# Reshaping a minibinder against a PTS EIIA domain

The target was a PTS EIIA type-4 domain-containing protein from Eubacteriales, and the binder was a 69-residue minibinder. Every structure and binding effect described here was predicted by computer, not measured.

Target sequence: MEERDFGVLLLTHGELAKGYESALKLALNMEESQLDILCLKEGEGLDEFGDRIEAVLDEKYRDECVVILLDLPGGTPANIALRFMSESRKLIAGINLVIALEVMIEKLNHTLWEDLNLDRIVEDGKNSIVYYNRLVKKG

Starting design: MTKKEKGLVQNIKGAYLLFETKLTTGLLELEEIEREGGSQEQKNKVFERIKEATELFIRQVSKMIENFL

Backbone model:
């Protein structure tokens, strides 16, 4: 029986995660405990940031599932976070607000880990990107 | 309204924002496919995505209300 809840951890370069949190709180009735954020600081070393990630995972997600959202694939936050990937720790990099919004809606609705369709969420995020000048010939 | 009711309304609006985004992008894509002489198969893929977005929206809002009651 795999009826597990999940948390959400957002890792970004600089204070981008705070911006995401602000936009998500505008769109949704979120409590601060429902989204964890870590912002890579100017001058922060790889080991130092990795220790902060590990501390959050050990303190809050030792026996819990977590979706880890990352601003960029291949950046320092993502490269460090890959070390923690597992069946109960799933990573999405290169996110946008649509991906973050959909993940948070599913969390707020208590979608079980086993029912969380991250492949669909990623596709929705990809499909949300519009280059308007290409789509609107008369402007 | 109570704080709990205001929270529910806010969450419903958040789910609608997600749906509106998906619908808007799908409809714009249909216009592009038509403009460029695209196939019915291309259009059908977009219609299927719109249908799936609609189903997700209904499920999300229904679950929000169920959890509230």

The starting design lay on the target with two helices. Along the first, Gln10 and Asn11 hydrogen-bonded to the backbone of the target's Lys25–Asn29 stretch. Binder Leu17 and Leu18 met a patch formed by target Leu101, Glu102 and Ile105, and binder Lys22 made salt bridges with target Glu102 and Asp124. The helix ended near target Leu135. On the binder's second helix, Arg59, Gln60, Lys63 and Met64 engaged the target around Glu106 and Asn109.

## Design 1

The substitutions were Gly7His, Leu17Ile, Lys22Arg and Lys63Glu. Gly7 had grazed target Asn29, Leu17 had rested on target Leu101, Lys22 had held its salt bridges, and Lys63 had hydrogen-bonded to the target backbone at Asn109. Predicted affinity went down from the starting design.

Ile17 and Arg22 preserved the old contacts, and His7 gained a hydrogen bond to target Asn29. Glu63, whose carboxylate cannot donate a hydrogen bond, lost the backbone link, one possible cost among several changes.

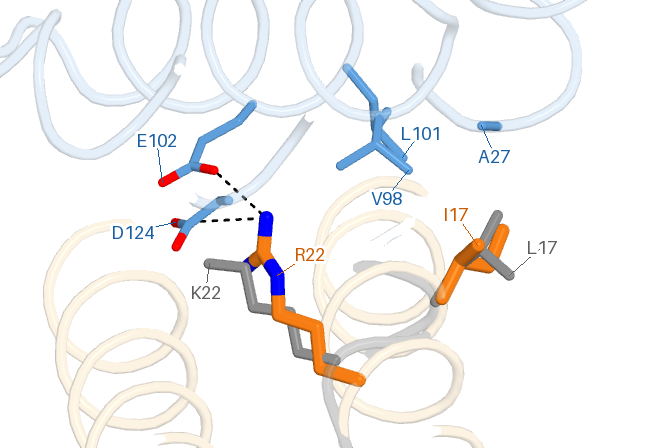
Lys22Arg and Leu17Ile near target Leu101, Glu102 and Asp124, with old side chains gray, new ones orange and target residues blue. Throughout, dashed lines are the polar contacts of just the one model drawn; a bond that most other predictions lack is treated as absent in the text.

## Design 2

Gly7Tyr and Arg49Tyr added rings where the binder had brushed target Asn29 and lain against target Asn127, respectively. The binder bearing them was predicted to underperform the starting design.

Tyr7 packed on target Asn29, but Tyr49 only skimmed target Asp124 and Asn127. A rigid ring may follow this polar surface less well than flexible arginine.

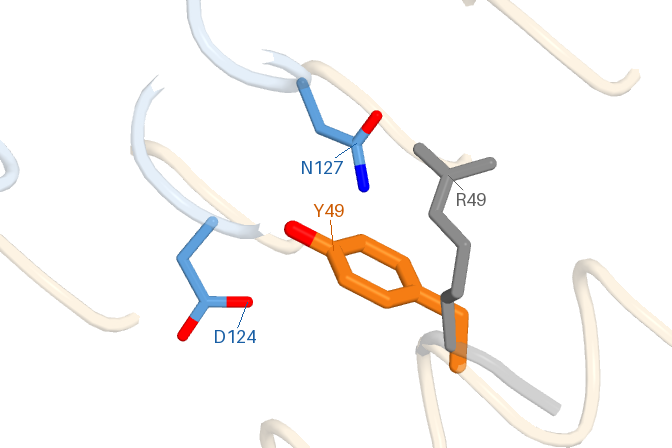
Arg49Tyr beside target Asp124 and Asn127.

## Design 3

This design combined Gln10Trp, Leu18Ile, Arg49Thr and Leu56Gln. Gln10 had bonded to the target backbone at Lys25, Leu26 and Leu28. Leu18 had touched target Glu102 and Ile105, Arg49 target Asn127, and Leu56 target Arg120. For modelled binding, the combination was harmful.

Trp10 kept only the backbone bond to target Leu26, Ile18 shifted from target Ile105 to Leu101, and Thr49 lost steady contact. A new hydrogen bond from Gln56 to target Glu102 apparently could not compensate.

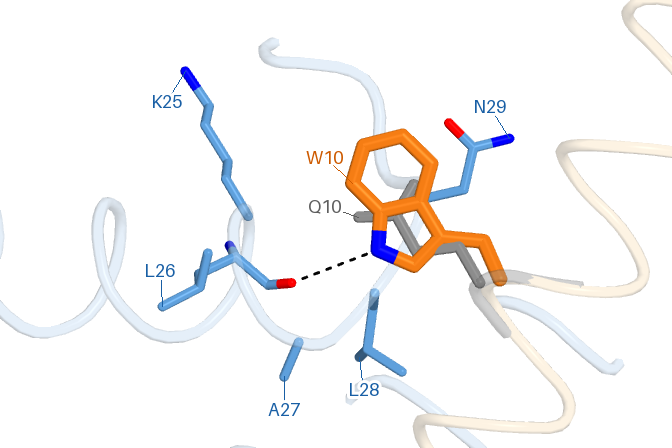
Gln10Trp against target Lys25 through Asn29.

## Design 4

Gln10Glu changed the backbone-binding amide to an acid, and Leu18Tyr enlarged the side chain on target Glu102 and Ile105. Carrying both, the binder was predicted to be severely impaired relative to the starting design.

No reliable binding arrangement emerged. Glutamate lacks glutamine's hydrogen-bond donor and tyrosine might crowd the patch, but either could have been responsible.

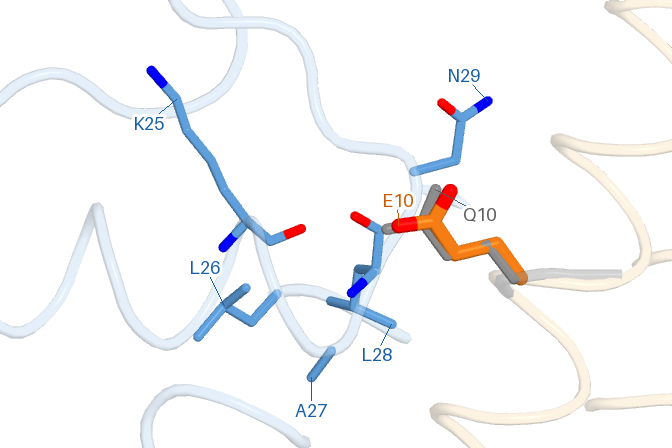
Gln10Glu with target Lys25 through Asn29.

## Design 5

Asn11Trp and Leu56Val replaced a residue bonded to the target backbone at Asn29 and one resting on target Arg120. Computed affinity fell below that of the starting design.

Val56 kept its contact. Trp11 bonded instead to the backbone of target Leu28 and reached target Leu108, while neighboring Gln10 lost its bonds to target Lys25 and Leu28 and gained one to Ala27. The bulky ring may have disturbed its neighbor's fit.

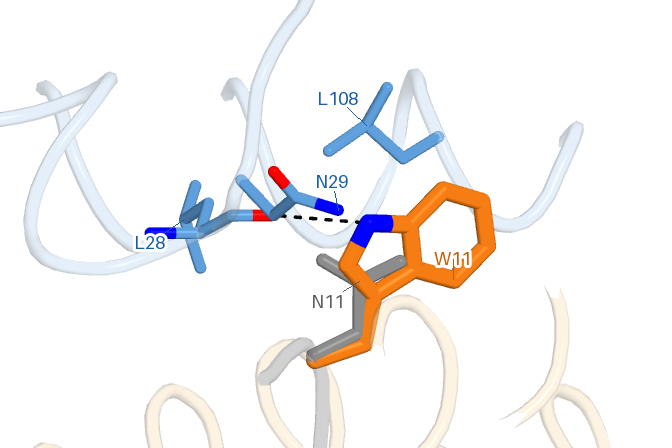
Asn11Trp among target Leu28, Asn29 and Leu108.

## Design 6

Asn11Glu, Leu18Ile, Leu28His and Arg59His came together. In that order, the old residues had engaged the target at Asn29, at Glu102 and Ile105, at Tyr132 and Leu135, and through a salt bridge at Glu106. This binder was predicted to fall far short of the starting design.

The complex could not be modelled confidently. Hydrogen bonding, nonpolar packing and charge pairing had all been altered at once, leaving the cause unresolved.

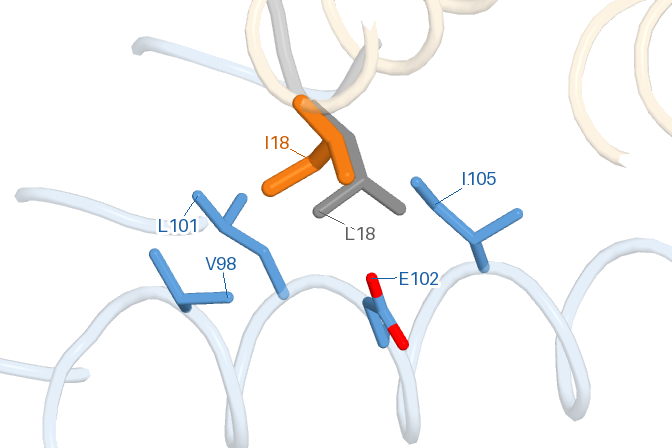
Leu18Ile with target Val98, Leu101, Glu102 and Ile105.

## Design 7

Next came Ala15Arg, Lys22Phe, Arg49Tyr and Gln60Asn. Ala15 had grazed target Ile105, Lys22 had paired with two target acids, Arg49 had touched target Asn127, and Gln60 had hydrogen-bonded to target Glu106 and Asn109. For predicted binding, the set was very damaging.

The binder's position was again uncertain. Phenylalanine cannot form salt bridges and asparagine has less reach than glutamine, both plausible contributors.

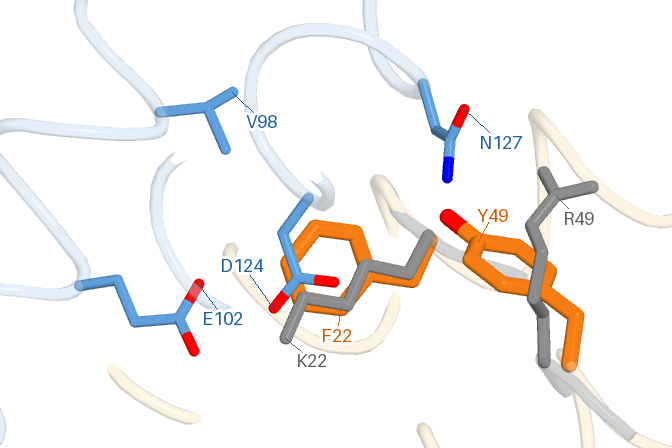
Lys22Phe and Arg49Tyr with target Glu102, Asp124 and Asn127.

## Design 8

Thr25Ala trimmed a side chain lying on target Ser128 and Val130. Gln60His replaced one that packed on target Ile105 and hydrogen-bonded to Glu106. With this pair, the binder was predicted to improve on the starting design, and it became the best design so far.

His60 kept all of glutamine's contacts, Ala25 retained target Ser128, and binder Leu18 gained target Leu101. The smaller alanine may have let the helix settle, or histidine may have held the same contacts more rigidly. Both substitutions were carried forward.

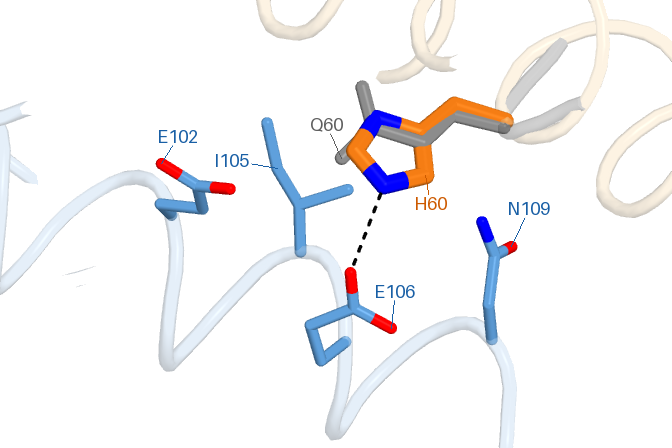
Gln60His beside target Ile105, Glu106 and Asn109.

## Design 9

Leu18Lys and Lys22Leu swapped the leucine on target Leu101, Glu102 and Ile105 with the lysine bridging target Glu102 and Asp124. Predicted affinity dropped relative to the best design so far.

Lys18 took over the salt bridge to target Glu102 but left Ile105, and Leu22 could only pack on target Asp124 and Ser128. The placement of the charge seems to matter, since the composition was unchanged.

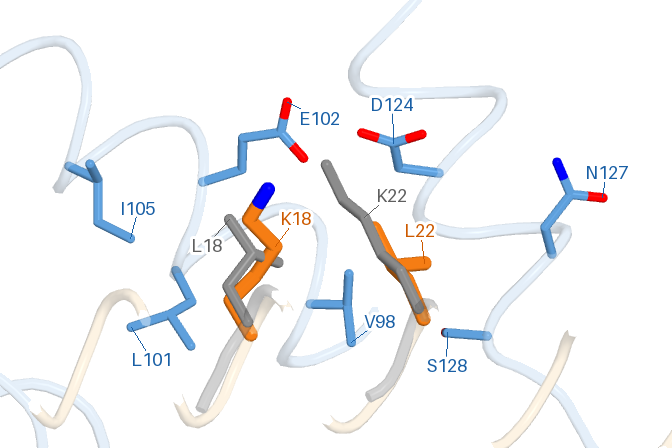
Leu18Lys and Lys22Leu near target Leu101, Glu102, Ile105 and Asp124.

## Design 10

Leu28Thr and Arg49Glu altered binder residues that had packed on target Val130 and Leu135, and on target Asn127, respectively. The resulting binder was computed to underperform the best design so far.

Thr28 retained only target Leu135, and Glu49 hardly reached target Asn127. Shortening both side chains probably sacrificed useful packing.

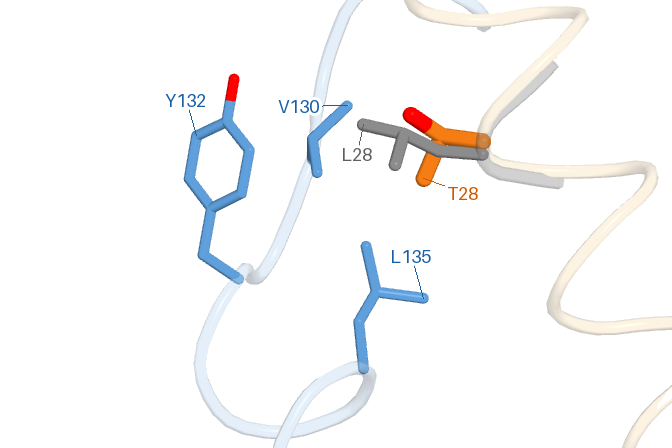
Binder Leu28Thr beside target Val130, Tyr132 and Leu135.

## Design 11

The substitutions were Arg35Gln and Leu56Thr. Arg35 had bonded to the target backbone at Leu135, while Leu56 by now only brushed target Glu102, Glu106 and Arg120. For predicted binding, the pair was beneficial, giving a new best design so far.

Gln35 kept the bond and packed on target Lys137, Thr56 stayed peripheral, and binder Glu32 gained a salt bridge to target Arg134. Removing a positive charge near basic target residues may have helped, as may a more polar residue at 56. Both were retained.

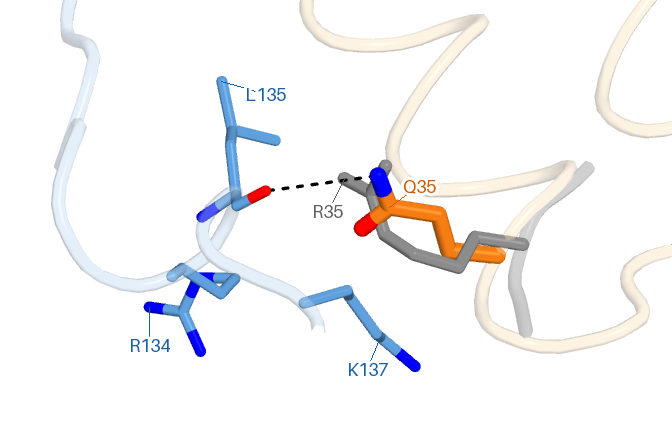
Arg35Gln near target Arg134, Leu135 and Lys137.

## Design 12

This design added Gln10Tyr, Lys22Arg, Gln35His and Met64Leu. Both glutamines had bonded to target backbone, Lys22 had held its salt bridges, and Met64 had rested on target Asn109. Carrying these, the binder was predicted to be greatly weakened against the best design so far.

Arg22 and Leu64 kept their partners. Tyr10 packed broadly but lost the bonds to target Lys25 and Leu28, and His35 traded the bond to target Leu135 for contact with Lys138. Extra packing apparently did not replace backbone hydrogen bonds.

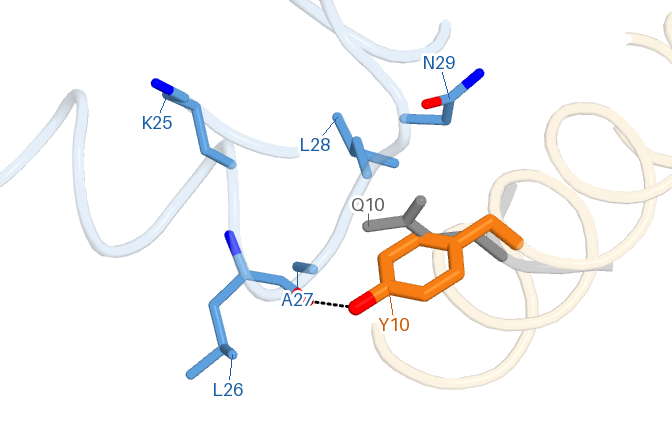
Gln10Tyr against target Lys25 through Asn29.

## Design 13

Lys22Leu, Gln35Glu, Arg59Val and Lys63Tyr were made together. Lys22 and Arg59 had paired with target acids, Gln35 had bonded to target Leu135, and Lys63 had touched target Asn109. Modelled affinity declined from the best design so far.

Tyr63 stayed on target Asn109, but Glu35 lost the backbone bond, and the salt bridges to target Glu102, Asp124 and Glu106 disappeared. Stripping positive charge from this acidic surface was a likely cost.

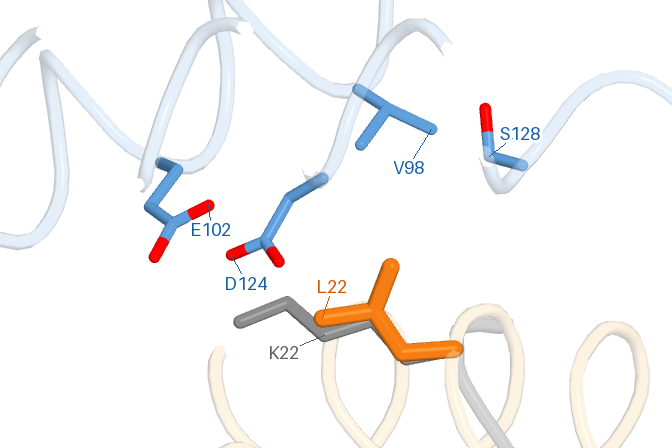
Lys22Leu near target Glu102, Asp124 and Ser128.

## Design 14

Gln10Lys replaced the amide bonded to target Lys25, Leu26 and Leu28, and Glu52Asp shortened an acid resting on target Arg120. The binder bearing them was predicted to perform about like the best design so far, and neither was kept.

Lys10 retained the backbone bond to target Lys25 and the packing on Leu28 and Asn29, while Asp52 made no lasting contact. A slender, flexible donor may be tolerable at position 10, even with fewer bonds.

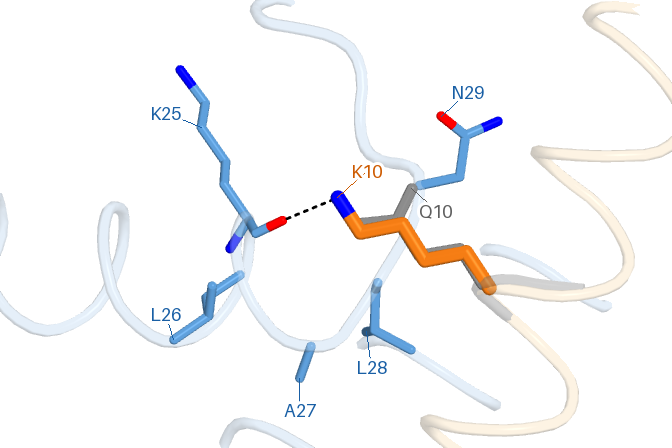
Gln10Lys against target Lys25 through Asn29.

## Design 15

Gly7Leu and Asn11Leu changed two residues at target Asn29, which the glycine had grazed and the asparagine had hydrogen-bonded. For computed binding, the pair was strongly harmful compared with the best design so far.

Leu7 found no steady partner, and Leu11 only skimmed target Leu28 and Leu108. As in design 5, binder Gln10 lost its bonds to target Lys25 and Leu28, suggesting that Asn11 helps position its neighbor.

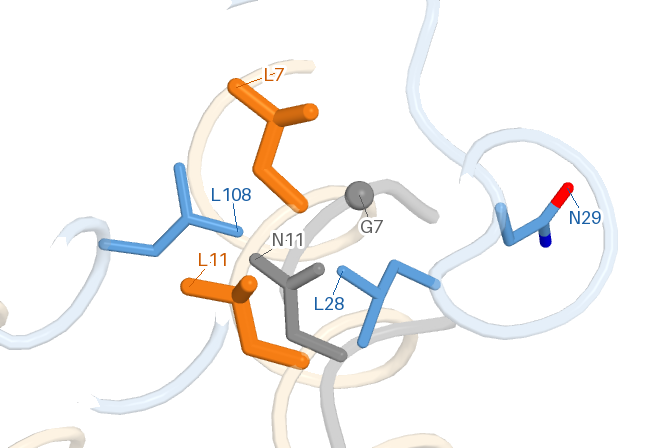
Asn11Leu and Gly7Leu near target Leu28, Asn29 and Leu108.

## Design 16

Leu18Val shortened the residue on target Leu101, Glu102 and Ile105, and Asn67Tyr enlarged one that brushed target Leu108, Asn109 and His110. So modified, the binder was predicted to bind less well than the best design so far.

Val18 kept the same partners, and Tyr67 bonded to the target backbone at Asn109 and packed on His110. Binder Leu17 lost target Leu101, but the contacts do not clearly explain the decline.

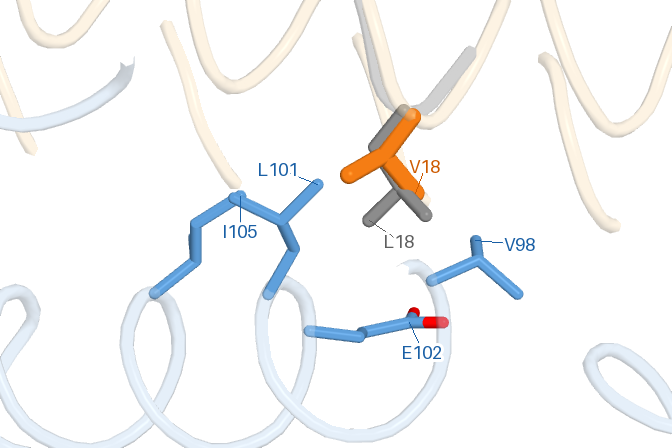
Leu18Val among target Val98, Leu101, Glu102 and Ile105.

## Design 17

This design combined Thr21Ala, Glu29Lys, Lys51Ala and Glu52Asp. Thr21 had grazed target Val98 and Ser128, Glu29 and Lys51 had no steady target contact, and Glu52 had rested on target Arg120. Predicted affinity rose above the best design so far, and all four were kept.

Asp52 formed a salt bridge with target Arg120, despite lying near the like-charged Asp124. The other three gained no contacts. Because Asp52 made no such bridge in design 14, any benefit from it probably depended on the accompanying substitutions.

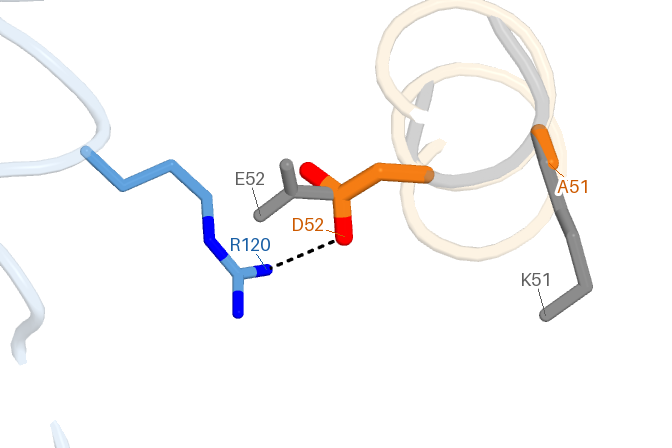
Glu52Asp and Lys51Ala with target Arg120.

## What this target wants from a binder

Design 17 was the best overall, with a confidently modelled interface and predicted binding far better than at the start. It carried Thr21Ala, Thr25Ala, Glu29Lys, Arg35Gln, Lys51Ala, Glu52Asp, Leu56Thr and Gln60His.

Final design: MTKKEKGLVQNIKGAYLLFEAKLTAGLLKLEEIEQEGGSQEQKNKVFERIADATETFIRHVSKMIENFL

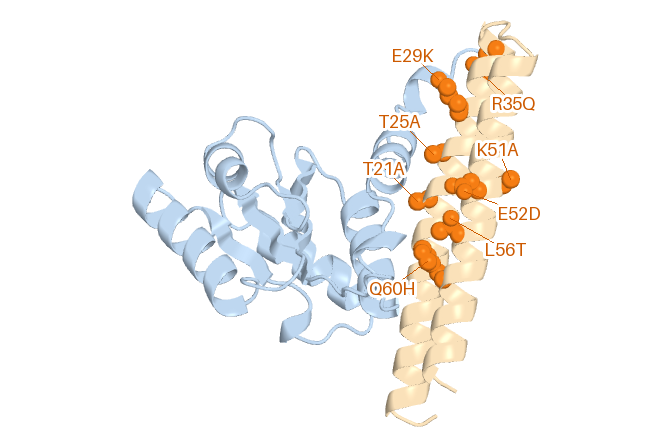
The final complex, with the target pale blue, the binder pale orange and side chains that differ from the start as orange spheres.

The predictions favor compact hydrogen-bond donors, Gln10 and Asn11, against the target's Lys25–Asn29 backbone, with lysine apparently tolerated at 10. They favor leucine at binder position 18 for target Leu101 and Ile105, and at 28 for target Val130, Tyr132 and Leu135. Positive side chains suit position 22, facing target Glu102 and Asp124, and position 59, facing Glu106. Histidine at 60 preserves the contacts with target Ile105, Glu106 and Asn109, and arginine at 49 reaches target Asn127.

Around these positions, the favored designs had alanine at 21 and 25, neutral polar residues at 35 and 56, and aspartate at 52 opposite target Arg120. The predictions argue against rings at 10, bulky nonpolar residues at 11, shortening either key leucine, and removing the positive charges that face the target's acids. Since substitutions always came in groups, each of these preferences remains an inference.